# Redesigning a minibinder against an archaeal EFTu-like protein

Our target was the translation elongation factor EFTu-like domain-containing protein from unclassified Archaea.

Target sequence: MGEFLIQSPFADGDEMVLQGIVQSGTVYIGTRLKLIGVEAAVISIEQFNKKISSASQGMNVGLRIKRVKDAEHLSDKIVEF

Starting minibinder: SYNFVQAQKEYYERVIEKKYPNVSERKKREMVDRLSEEFERKYEEKRREFERKSRGKSEEEQEAIMAKLDHELVREMNEIFERVVAEVAAQ

Backbone model:
């Protein structure tokens, strides 16, 4: 169980990156984010141009997911996982 | 393509709009431009340090180094934000 603050969503073709900060818990590859009206699985986690296996509380990372509709409404939202 | 500094610029631009709605557009643009420049320098500093320190390390060691540098980056970016906003607002 955890929370992730989405700072900025970025589209990348049929995927997107949710740049933000882990507020609590630990995010892993495969973690399901409870977005607004949909769940999305984390495909990869990135920082400093490197893919990593997990991100813990306080880390500012990019979470790659399959692209979702109306992503601009995710800015500044805290989502659960 | 994903760009960490661009993501932070967009986030902090919204933070500035919310916190300083009555500041002129010129001053807000100056705040954002200075933040972007300083964030880029700080990010590249940490990225280069990560690459240097993580070379030849195990995956577990690399992730520990990453976490430390990322926590430093977050703290230092907040310090830059506070300083830049204070300096531009005082003009």
């Amino acid at each position: 169980m955890g929370e992730f603050l989405i700072q900025s969503p970025f589209a990348d073709g049929d995927e997107m990156v949710l740049q933000g900060i882990v507020q609590s818990g630990t995010v892993y590859i495969g973690t399901r984010l409870k977005l607004i009206g949909v769940e999305a699985a984390v495909i990869s986690i990135e920082q400093f141009n490197k893919k990593i296996s997990s991100a813990s509380q306080g880390m500012n990372v990019g979470l790659r997911i399959k692209r979702v509709k109306d992503a601009e409404h995710l800015s500044d939202k805290i989502v659960e996982f | 393509s994903y760009n960490f500094v661009q993501a932070q610029k967009e986030y902090y631009e919204r933070v500035i709009e919310k916190k300083y709605p009555n500041v002129s557009e010129r001053k807000k643009r100056e705040m954002v431009d200075r933040l972007s420049e300083e964030f880029e320098r700080k990010y590249e500093e940490k990225r280069r340090e990560f690459e240097r320190k993580s070379r030849g390390k195990s995956e577990e060691e690399q992730e520990a180094i990453m976490a430390k540098l990322d926590h430093e980056l977050v703290r230092e970016m907040n310090e830059i934000f506070e300083r830049v906003v204070a300096e531009v607002a005082a003009q």

Every structure here came from a model, and every effect on binding was predicted from those structures rather than measured.

## 1. Glu10Pro and Arg14Asp

We began with Glu10Pro and Arg14Asp, in the binder's first helix, and the modelled interface deteriorated. Glu10 had rested against the target's Phe10, whereas proline only grazed target Ser8. Arg14 had hydrogen-bonded to the target's Gln7 backbone and formed a salt bridge with its Asp76; aspartate instead put like charges together. Repulsion or proline's tendency to disrupt helices could have been responsible. Neither swap was kept.

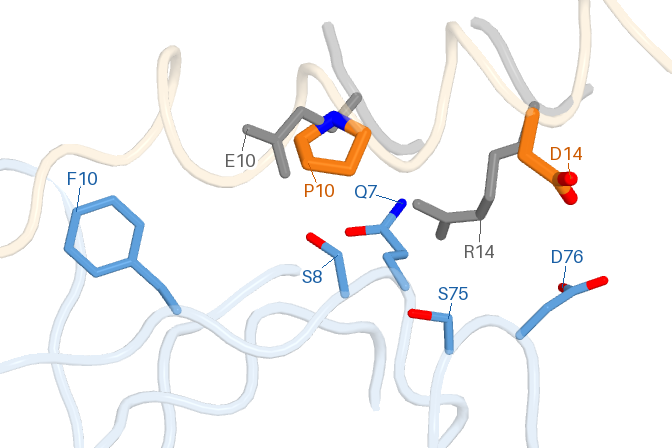
Arg14Asp and Glu10Pro, with old side chains gray, new ones orange, and target residues, including Gln7, Phe10 and Asp76, blue. These views use one predicted model apiece and draw its polar contacts as dashes; the text counts only contacts that most of the models share.

## 2. Glu63Ala

Glu63Ala, in the third helix, was predicted to be tolerated, with no real change. The glutamate had leaned on the target's Ile52 and hydrogen-bonded to the backbone and side chain of its Ser53. Alanine held no lasting contact, so those bonds apparently added little, perhaps because water could satisfy the same groups. The starting design remained the running best.

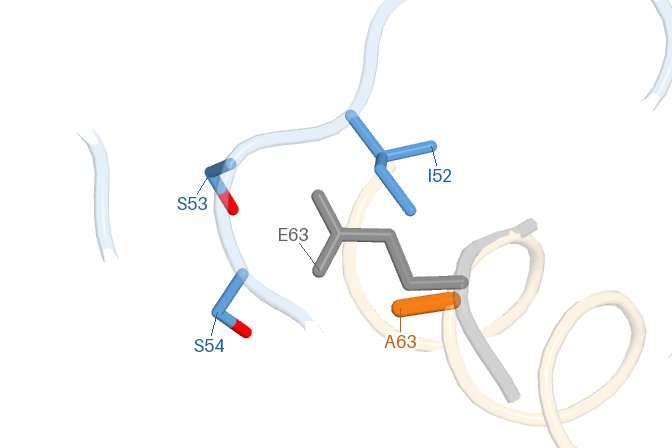
Glu63Ala beside target Ile52, Ser53 and Ser54.

## 3. Tyr2Thr and Phe50Lys

The variant carrying Tyr2Thr and Phe50Lys was predicted to bind far worse and was dropped. In the binder's opening loop, Tyr2 had lain against target Val17 and Gln19, hydrogen-bonding to the latter. Phe50, in the second helix, had met target Phe48 and Lys50. The variant could not be placed reliably, so we can only suspect lost aromatic packing, or repulsion between the new lysine and the target's.

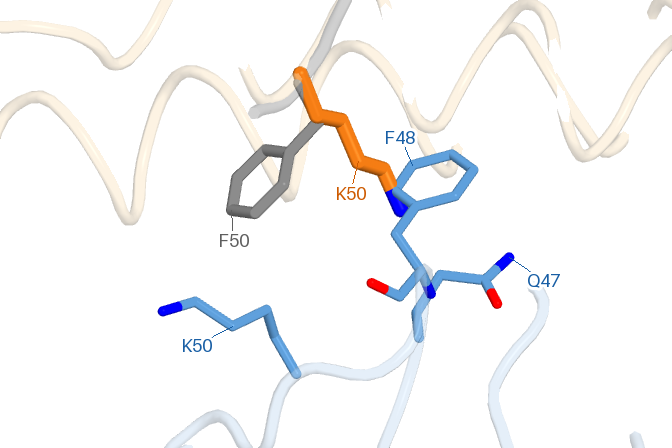
Phe50Lys, with the variant laid onto the earlier design's pose, near target Gln47, Phe48 and Lys50.

## 4. Met66Tyr

With Met66Tyr, in the third helix, the modelled interface deteriorated. Methionine had nestled among the target's Gln47, Phe48, Lys50 and Ile52. Tyrosine kept those neighbours, reached target Met59 and Val61, and hydrogen-bonded to the Gln47 backbone. Notice that the contacts alone would have suggested a gain. The rigid ring may have crowded the site, and methionine stayed.

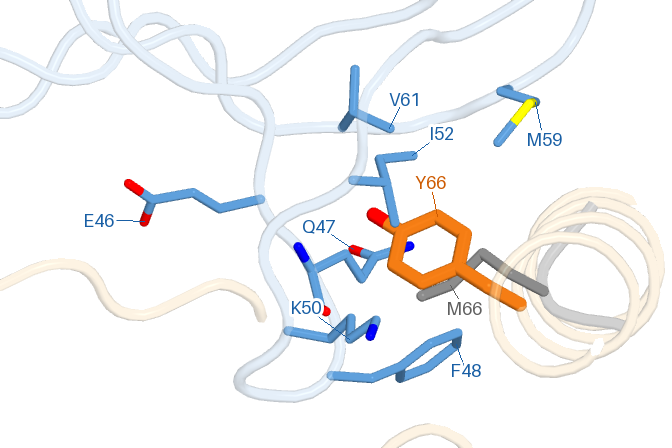
Met66Tyr among target Gln47, Phe48, Lys50, Ile52, Met59 and Val61.

## 5. Asn3Ser

Asn3Ser, in the opening loop, was predicted to be advantageous and gave us a new running best. Asparagine had made no sustained contact, and serine merely brushed target Phe10. Nearby, however, the binder's Tyr2 gained packing against target Phe10 and Glu46, and its Gln8 hydrogen-bonded to target Gln19. Farther away, binder Asp70 lost contact with target Met59. The smaller residue may have helped indirectly, by letting the loop settle.

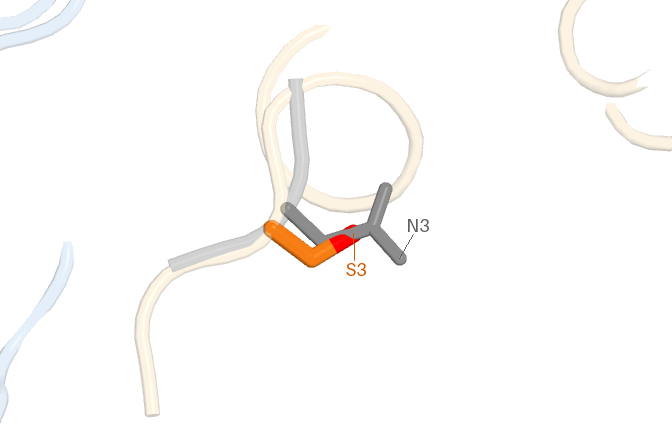
Asn3Ser, with no target residue close enough to be drawn.

## 6. His71Arg

His71Arg left predicted binding about the same. From the third helix, histidine had only skimmed the target's Gln57, Gly58 and Met59, and arginine found no steady partner despite its reach. With little apparently lost or gained, the running best stood.

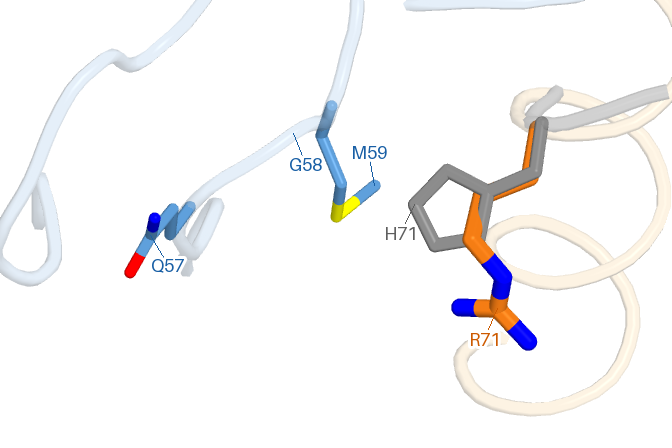
His71Arg near target Gln57, Gly58 and Met59.

## 7. Met66Tyr and His71Tyr

Together, Met66Tyr and His71Tyr were predicted to be severely damaging. Tyr66 again hydrogen-bonded to the target's Gln47 backbone and reached its Met59, but lacked methionine's contact with target Lys50. Tyr71 just grazed target Gly58, and binder Tyr2 lost touch with target Glu46. Crowding at position 66 was again plausible, though we cannot divide the damage between the swaps. Both were discarded.

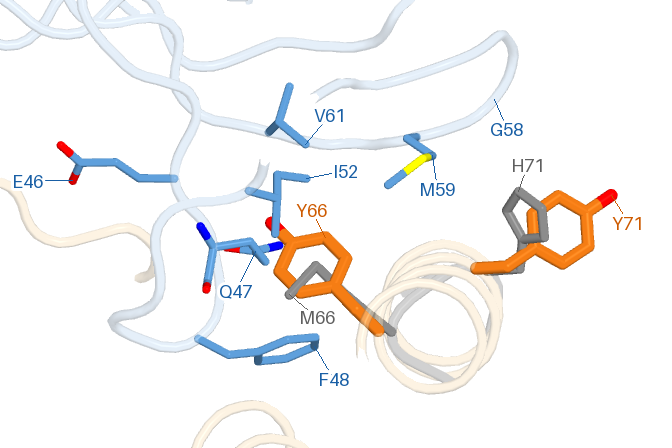
Met66Tyr and His71Tyr with target Gln47, Phe48, Ile52, Gly58 and Met59.

## 8. Tyr2Trp

Back in the opening loop, the Tyr2Trp variant was predicted to bind worse. Tyrosine had lain across the target's Phe10, Val17, Gln19 and Glu46. Tryptophan kept most of that packing, reached target Gly62, and now met Glu46 through a hydrogen bond. These contacts offer no clear explanation, although the larger ring may have fitted the strand surface less comfortably. Tyrosine stayed.

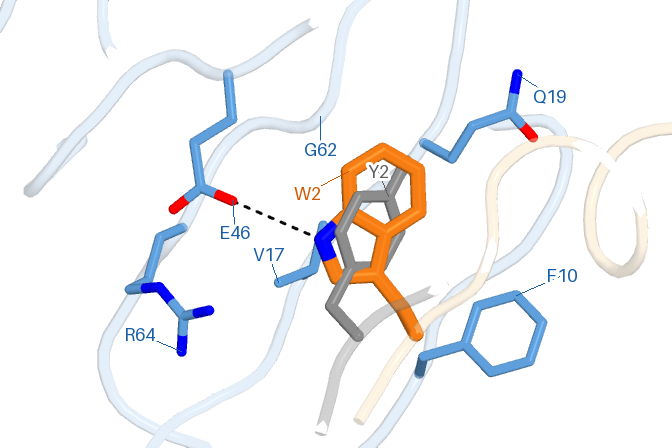
Tyr2Trp against target Phe10, Val17, Gln19, Glu46 and Gly62.

## 9. Val5Ile and His71Arg

Pairing Val5Ile with His71Arg made no appreciable difference to the modelled interface. Position 5, in the first helix, had no persistent target contact with either side chain, and Arg71 only brushed target Gly58. The binder's Ser3 and Asp70 gained packing against target Phe10 and Met59, respectively, without evident benefit. The pair was not carried forward.

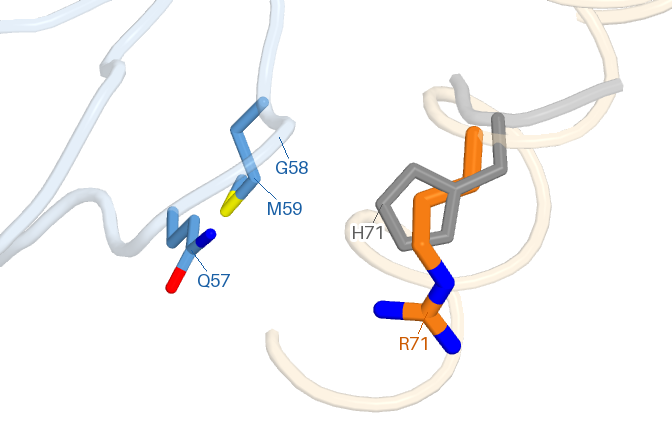
His71Arg alongside target Gln57, Gly58 and Met59.

## 10. Glu63Met

Glu63Met was predicted to be tolerated, but no better. Methionine kept the contact with target Ile52 and traded hydrogen bonding to target Ser53 for hydrophobic packing against target Met59. Elsewhere, the binder's Tyr43 and Arg47 engaged target Asn49, while its Gln62 lost a hydrogen bond to target Lys50. Position 63 again seemed indifferent to chemistry, and glutamate remained.

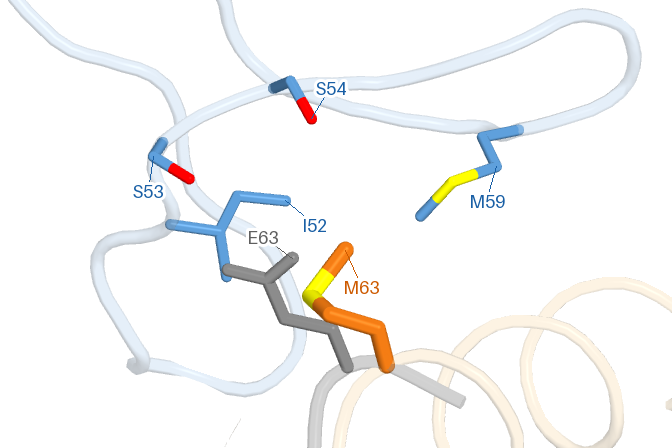
Glu63Met beside target Ile52, Ser53 and Met59.

## 11. Gln8Arg and Gln62Met

The swaps Gln8Arg and Gln62Met were predicted to be damaging. In the first helix, Gln8 had hydrogen-bonded to target Gln7 and Gln19, and arginine held only Gln7. In the third, Gln62 had touched and hydrogen-bonded to target Lys50, whereas methionine lay against target Ile52. Either lost polar link might have mattered, since glutamine's amide can accept hydrogen bonds that these replacements handle poorly. Both glutamines stayed.

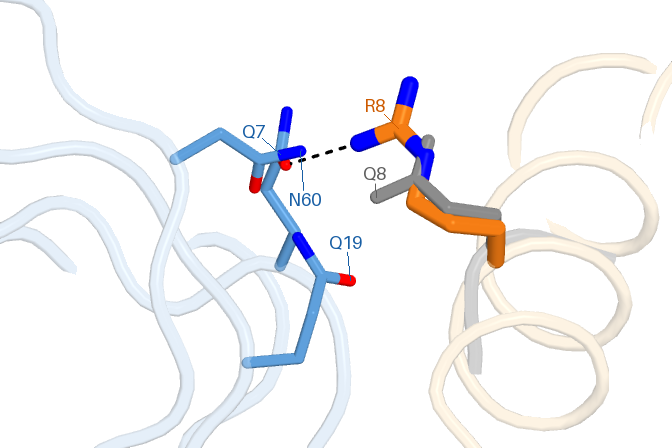
Gln8Arg near target Gln7, Gln19 and Asn60.

## 12. Glu10Leu

After Glu10Leu, predicted binding was essentially unchanged, and the swap was not kept. In the running best, glutamate made only glancing contact with target Ser8, and leucine did likewise. Think back to variant 1: its setback probably owed more to proline or the charge reversal at position 14 than to losing this glutamate.

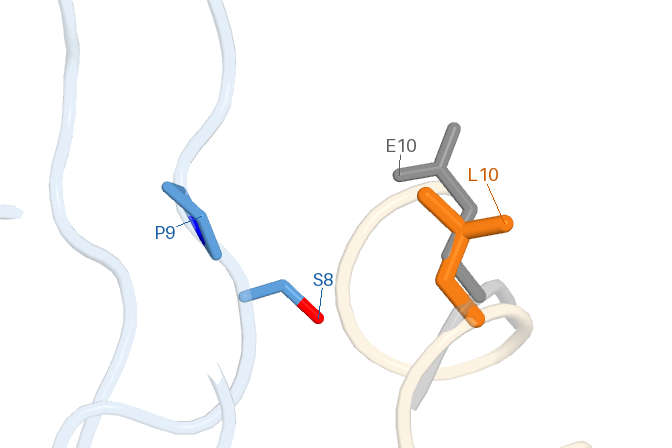
Glu10Leu beside target Ser8 and Pro9.

## 13. Gln6Glu and Tyr11Arg

With Gln6Glu and Tyr11Arg, both in the first helix, the modelled interface deteriorated sharply. Position 6 still lay against target Phe10, and position 11 against target Gln7. However, the hydrogen bond from residue 11's backbone to target Ser8 disappeared, as did that from binder Gln8 to target Gln19. Such modest changes hardly explain so large a drop; partly burying new charges may have been costly. The running best stood.

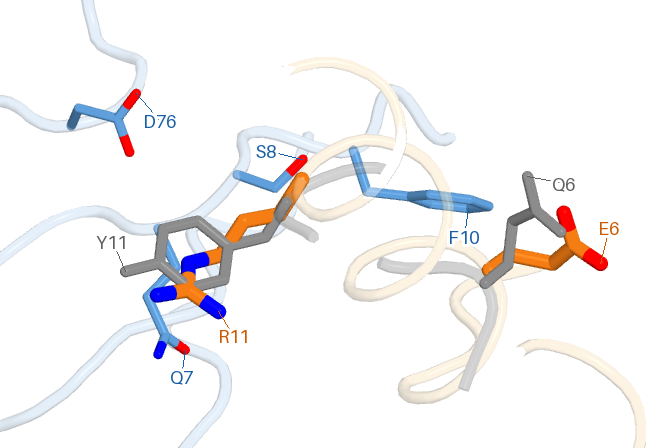
Tyr11Arg and Gln6Glu with target Gln7, Ser8, Phe10 and Asp76.

## 14. Asp70Ser

Asp70Ser, in the third helix, improved the modelled interface and joined the running best. Aspartate had hydrogen-bonded to target Gln47 and to the backbone of target Asn60. Serine gave up the former, kept the latter, and settled against target Met59. A small, neutral group probably cost less to bury here.

The binder's opening residues adjusted too. Tyr2 and the Phe4 backbone gained hydrogen bonds to target Gln19, and Phe4 reached target Val61, although Tyr2 lost some packing.

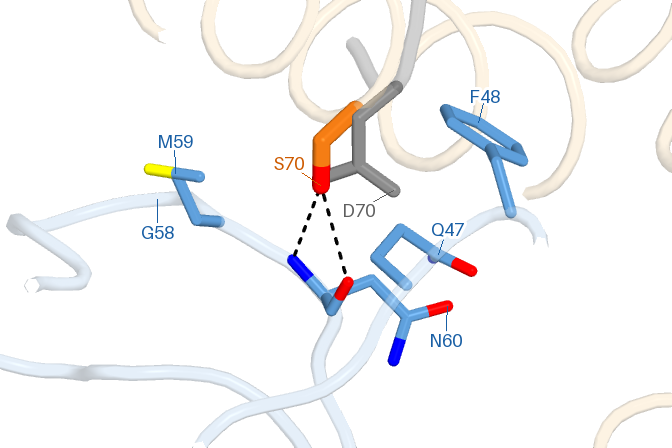
Asp70Ser among target Gln47, Phe48, Met59 and Asn60.

## 15. Ile16Ala

The Ile16Ala variant was predicted to bind worse and was set aside. Here, in the first helix, neither side chain had a lasting target contact. Yet binder Tyr2 lost its hold on target Phe10, Val17 and Gln19, and gains such as a salt bridge from binder Lys19 to target Asp76 did not compensate. Isoleucine may have supported the fold that positioned the loop.

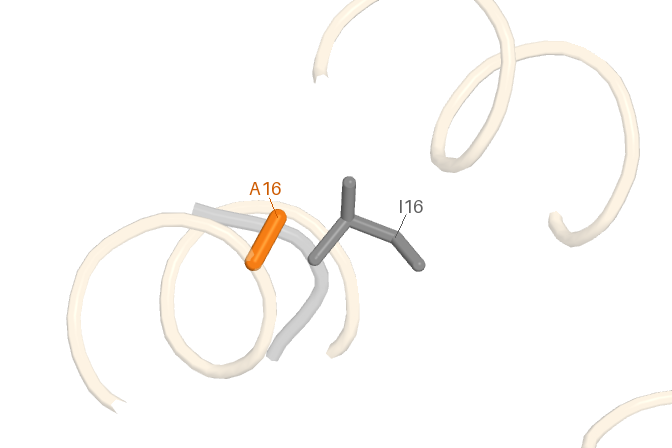
Ile16Ala, with no target residue near enough to appear.

## 16. Lys46Asp

Lys46Asp, a charge reversal in the second helix, was predicted to be tolerated without any advantage. Both side chains rested against target Phe48, which suggests that this contact depended little on charge. Around the binder's opening residues, some contacts came and others went, including hydrogen bonds lost at target Gln19. Lysine was retained.

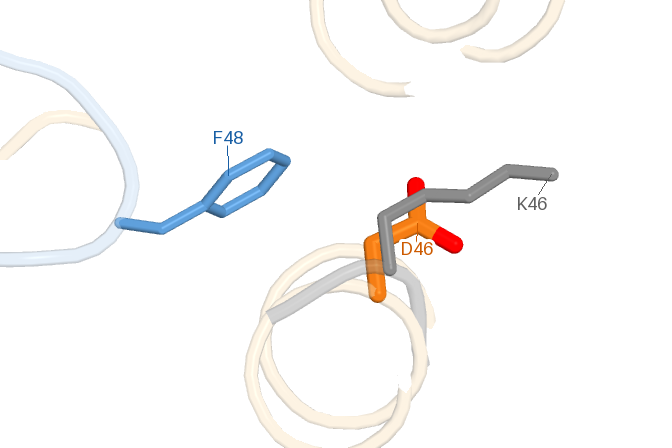
Lys46Asp beside target Phe48.

## 17. Glu63Asp

Glu63Asp left the modelled interface about as good as before. The shorter acid lost glutamate's packing against target Ile52 and its hydrogen bonds to target Ser53, which it now scarcely reached. Binder Arg14 and Phe50 also shed some contacts. As with alanine and methionine, the bonds at position 63 looked dispensable, and the running best did not change.

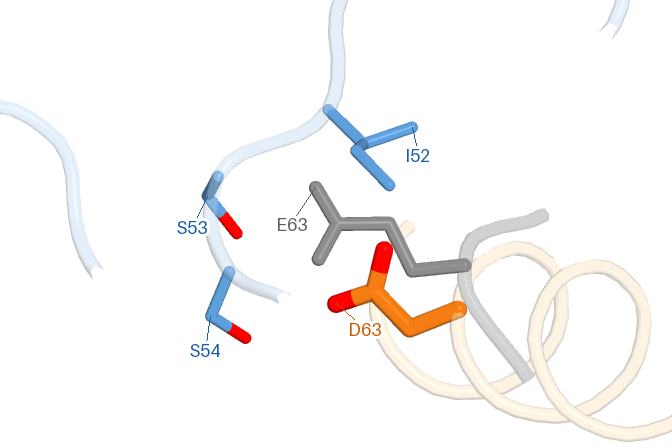
Glu63Asp near target Ile52, Ser53 and Ser54.

## 18. Met66Ala and His71Arg

The variant combining Met66Ala and His71Arg was predicted to bind better and became the running best. Alanine surrendered methionine's packing against target Gln47, Lys50 and Ile52, and only grazed target Phe48. By now, His71 lay against the target's Gly58 and Met59 and hydrogen-bonded to its Gln57 backbone. Arginine preserved all that and added a hydrogen bond to target Ser56, while binder Ser70 gained one to target Asn60.

Remember that His71Arg had been neutral earlier, before Ser70 arrived. Smaller neighbours may have let the helix seat better, but Met66Ala was never tried alone, so neither swap can take the credit.

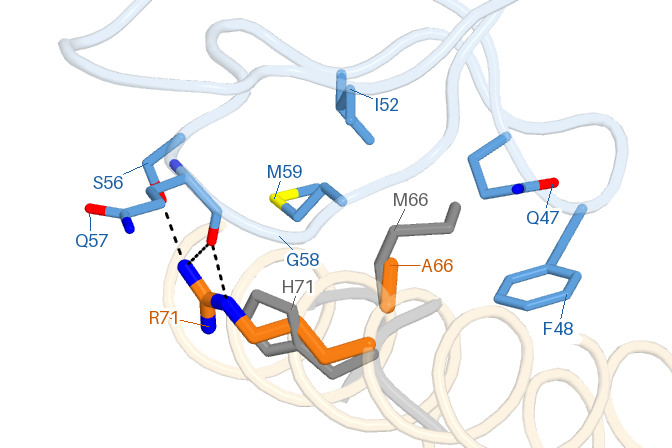
His71Arg and Met66Ala with target Phe48, Ile52, Ser56, Gln57, Gly58 and Met59.

## 19. Arg71Gln

Arg71Gln had little effect on predicted binding. Glutamine kept the hydrogen bond to the target's Gln57 backbone and the packing against its Gly58 and Met59, but lost the bond to its Ser56. Neither that bond nor the positive charge therefore seemed essential. Arginine stayed in the running best.

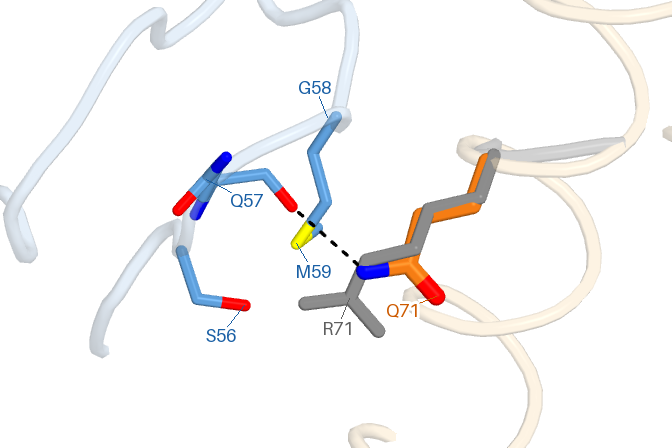
Arg71Gln beside target Ser56, Gln57, Gly58 and Met59.

## What the predictions favored

The best design overall was variant 18, carrying Asn3Ser, Met66Ala, Asp70Ser and His71Arg. It was predicted to bind far better than the starting design, and its interface was modelled with confidence.

Final sequence: SYSFVQAQKEYYERVIEKKYPNVSERKKREMVDRLSEEFERKYEEKRREFERKSRGKSEEEQEAIAAKLSRELVREMNEIFERVVAEVAAQ

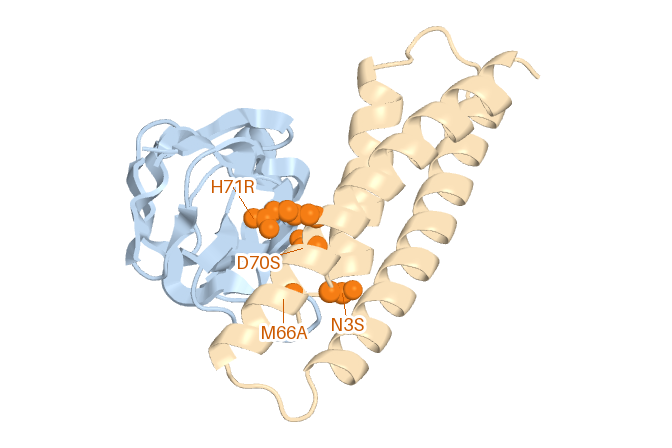
The whole final complex, with the target pale blue, the binder pale orange, and side chains that differ from the start as orange spheres.

So what did this target want? The predictions favored aromatic and neutral polar side chains over the target's strands around Gln7, Phe10 and Gln19. The binder supplied Tyr2, Phe4, Gln6, Gln8 and Tyr11, along with the small Ala7 and a hydrogen-bonding Arg14. On the target's loop, Phe48 was surrounded by binder Tyr43, Lys46, Arg47, Phe50, Leu69 and Leu73, while target Lys50 found polar partners in binder Glu59 and Gln62. Many of these positions were changed only in pairs or never, so their individual importance remains an inference.

The predictions also favored small side chains on the binder: serine at positions 3 and 70, and alanine at 66 when accompanied by arginine or glutamine at 71, reaching the target's Gln57 backbone. Position 63 was permissive, and leucine at 10 and aspartate at 46 were tolerated.

What to avoid was clearest from single swaps: tyrosine at 66, tryptophan at 2, and trimming Ile16 to alanine. The paired swaps added a more tentative warning against proline in the first helix, an acid facing target Asp76, and charged replacements for the binder's interface aromatics.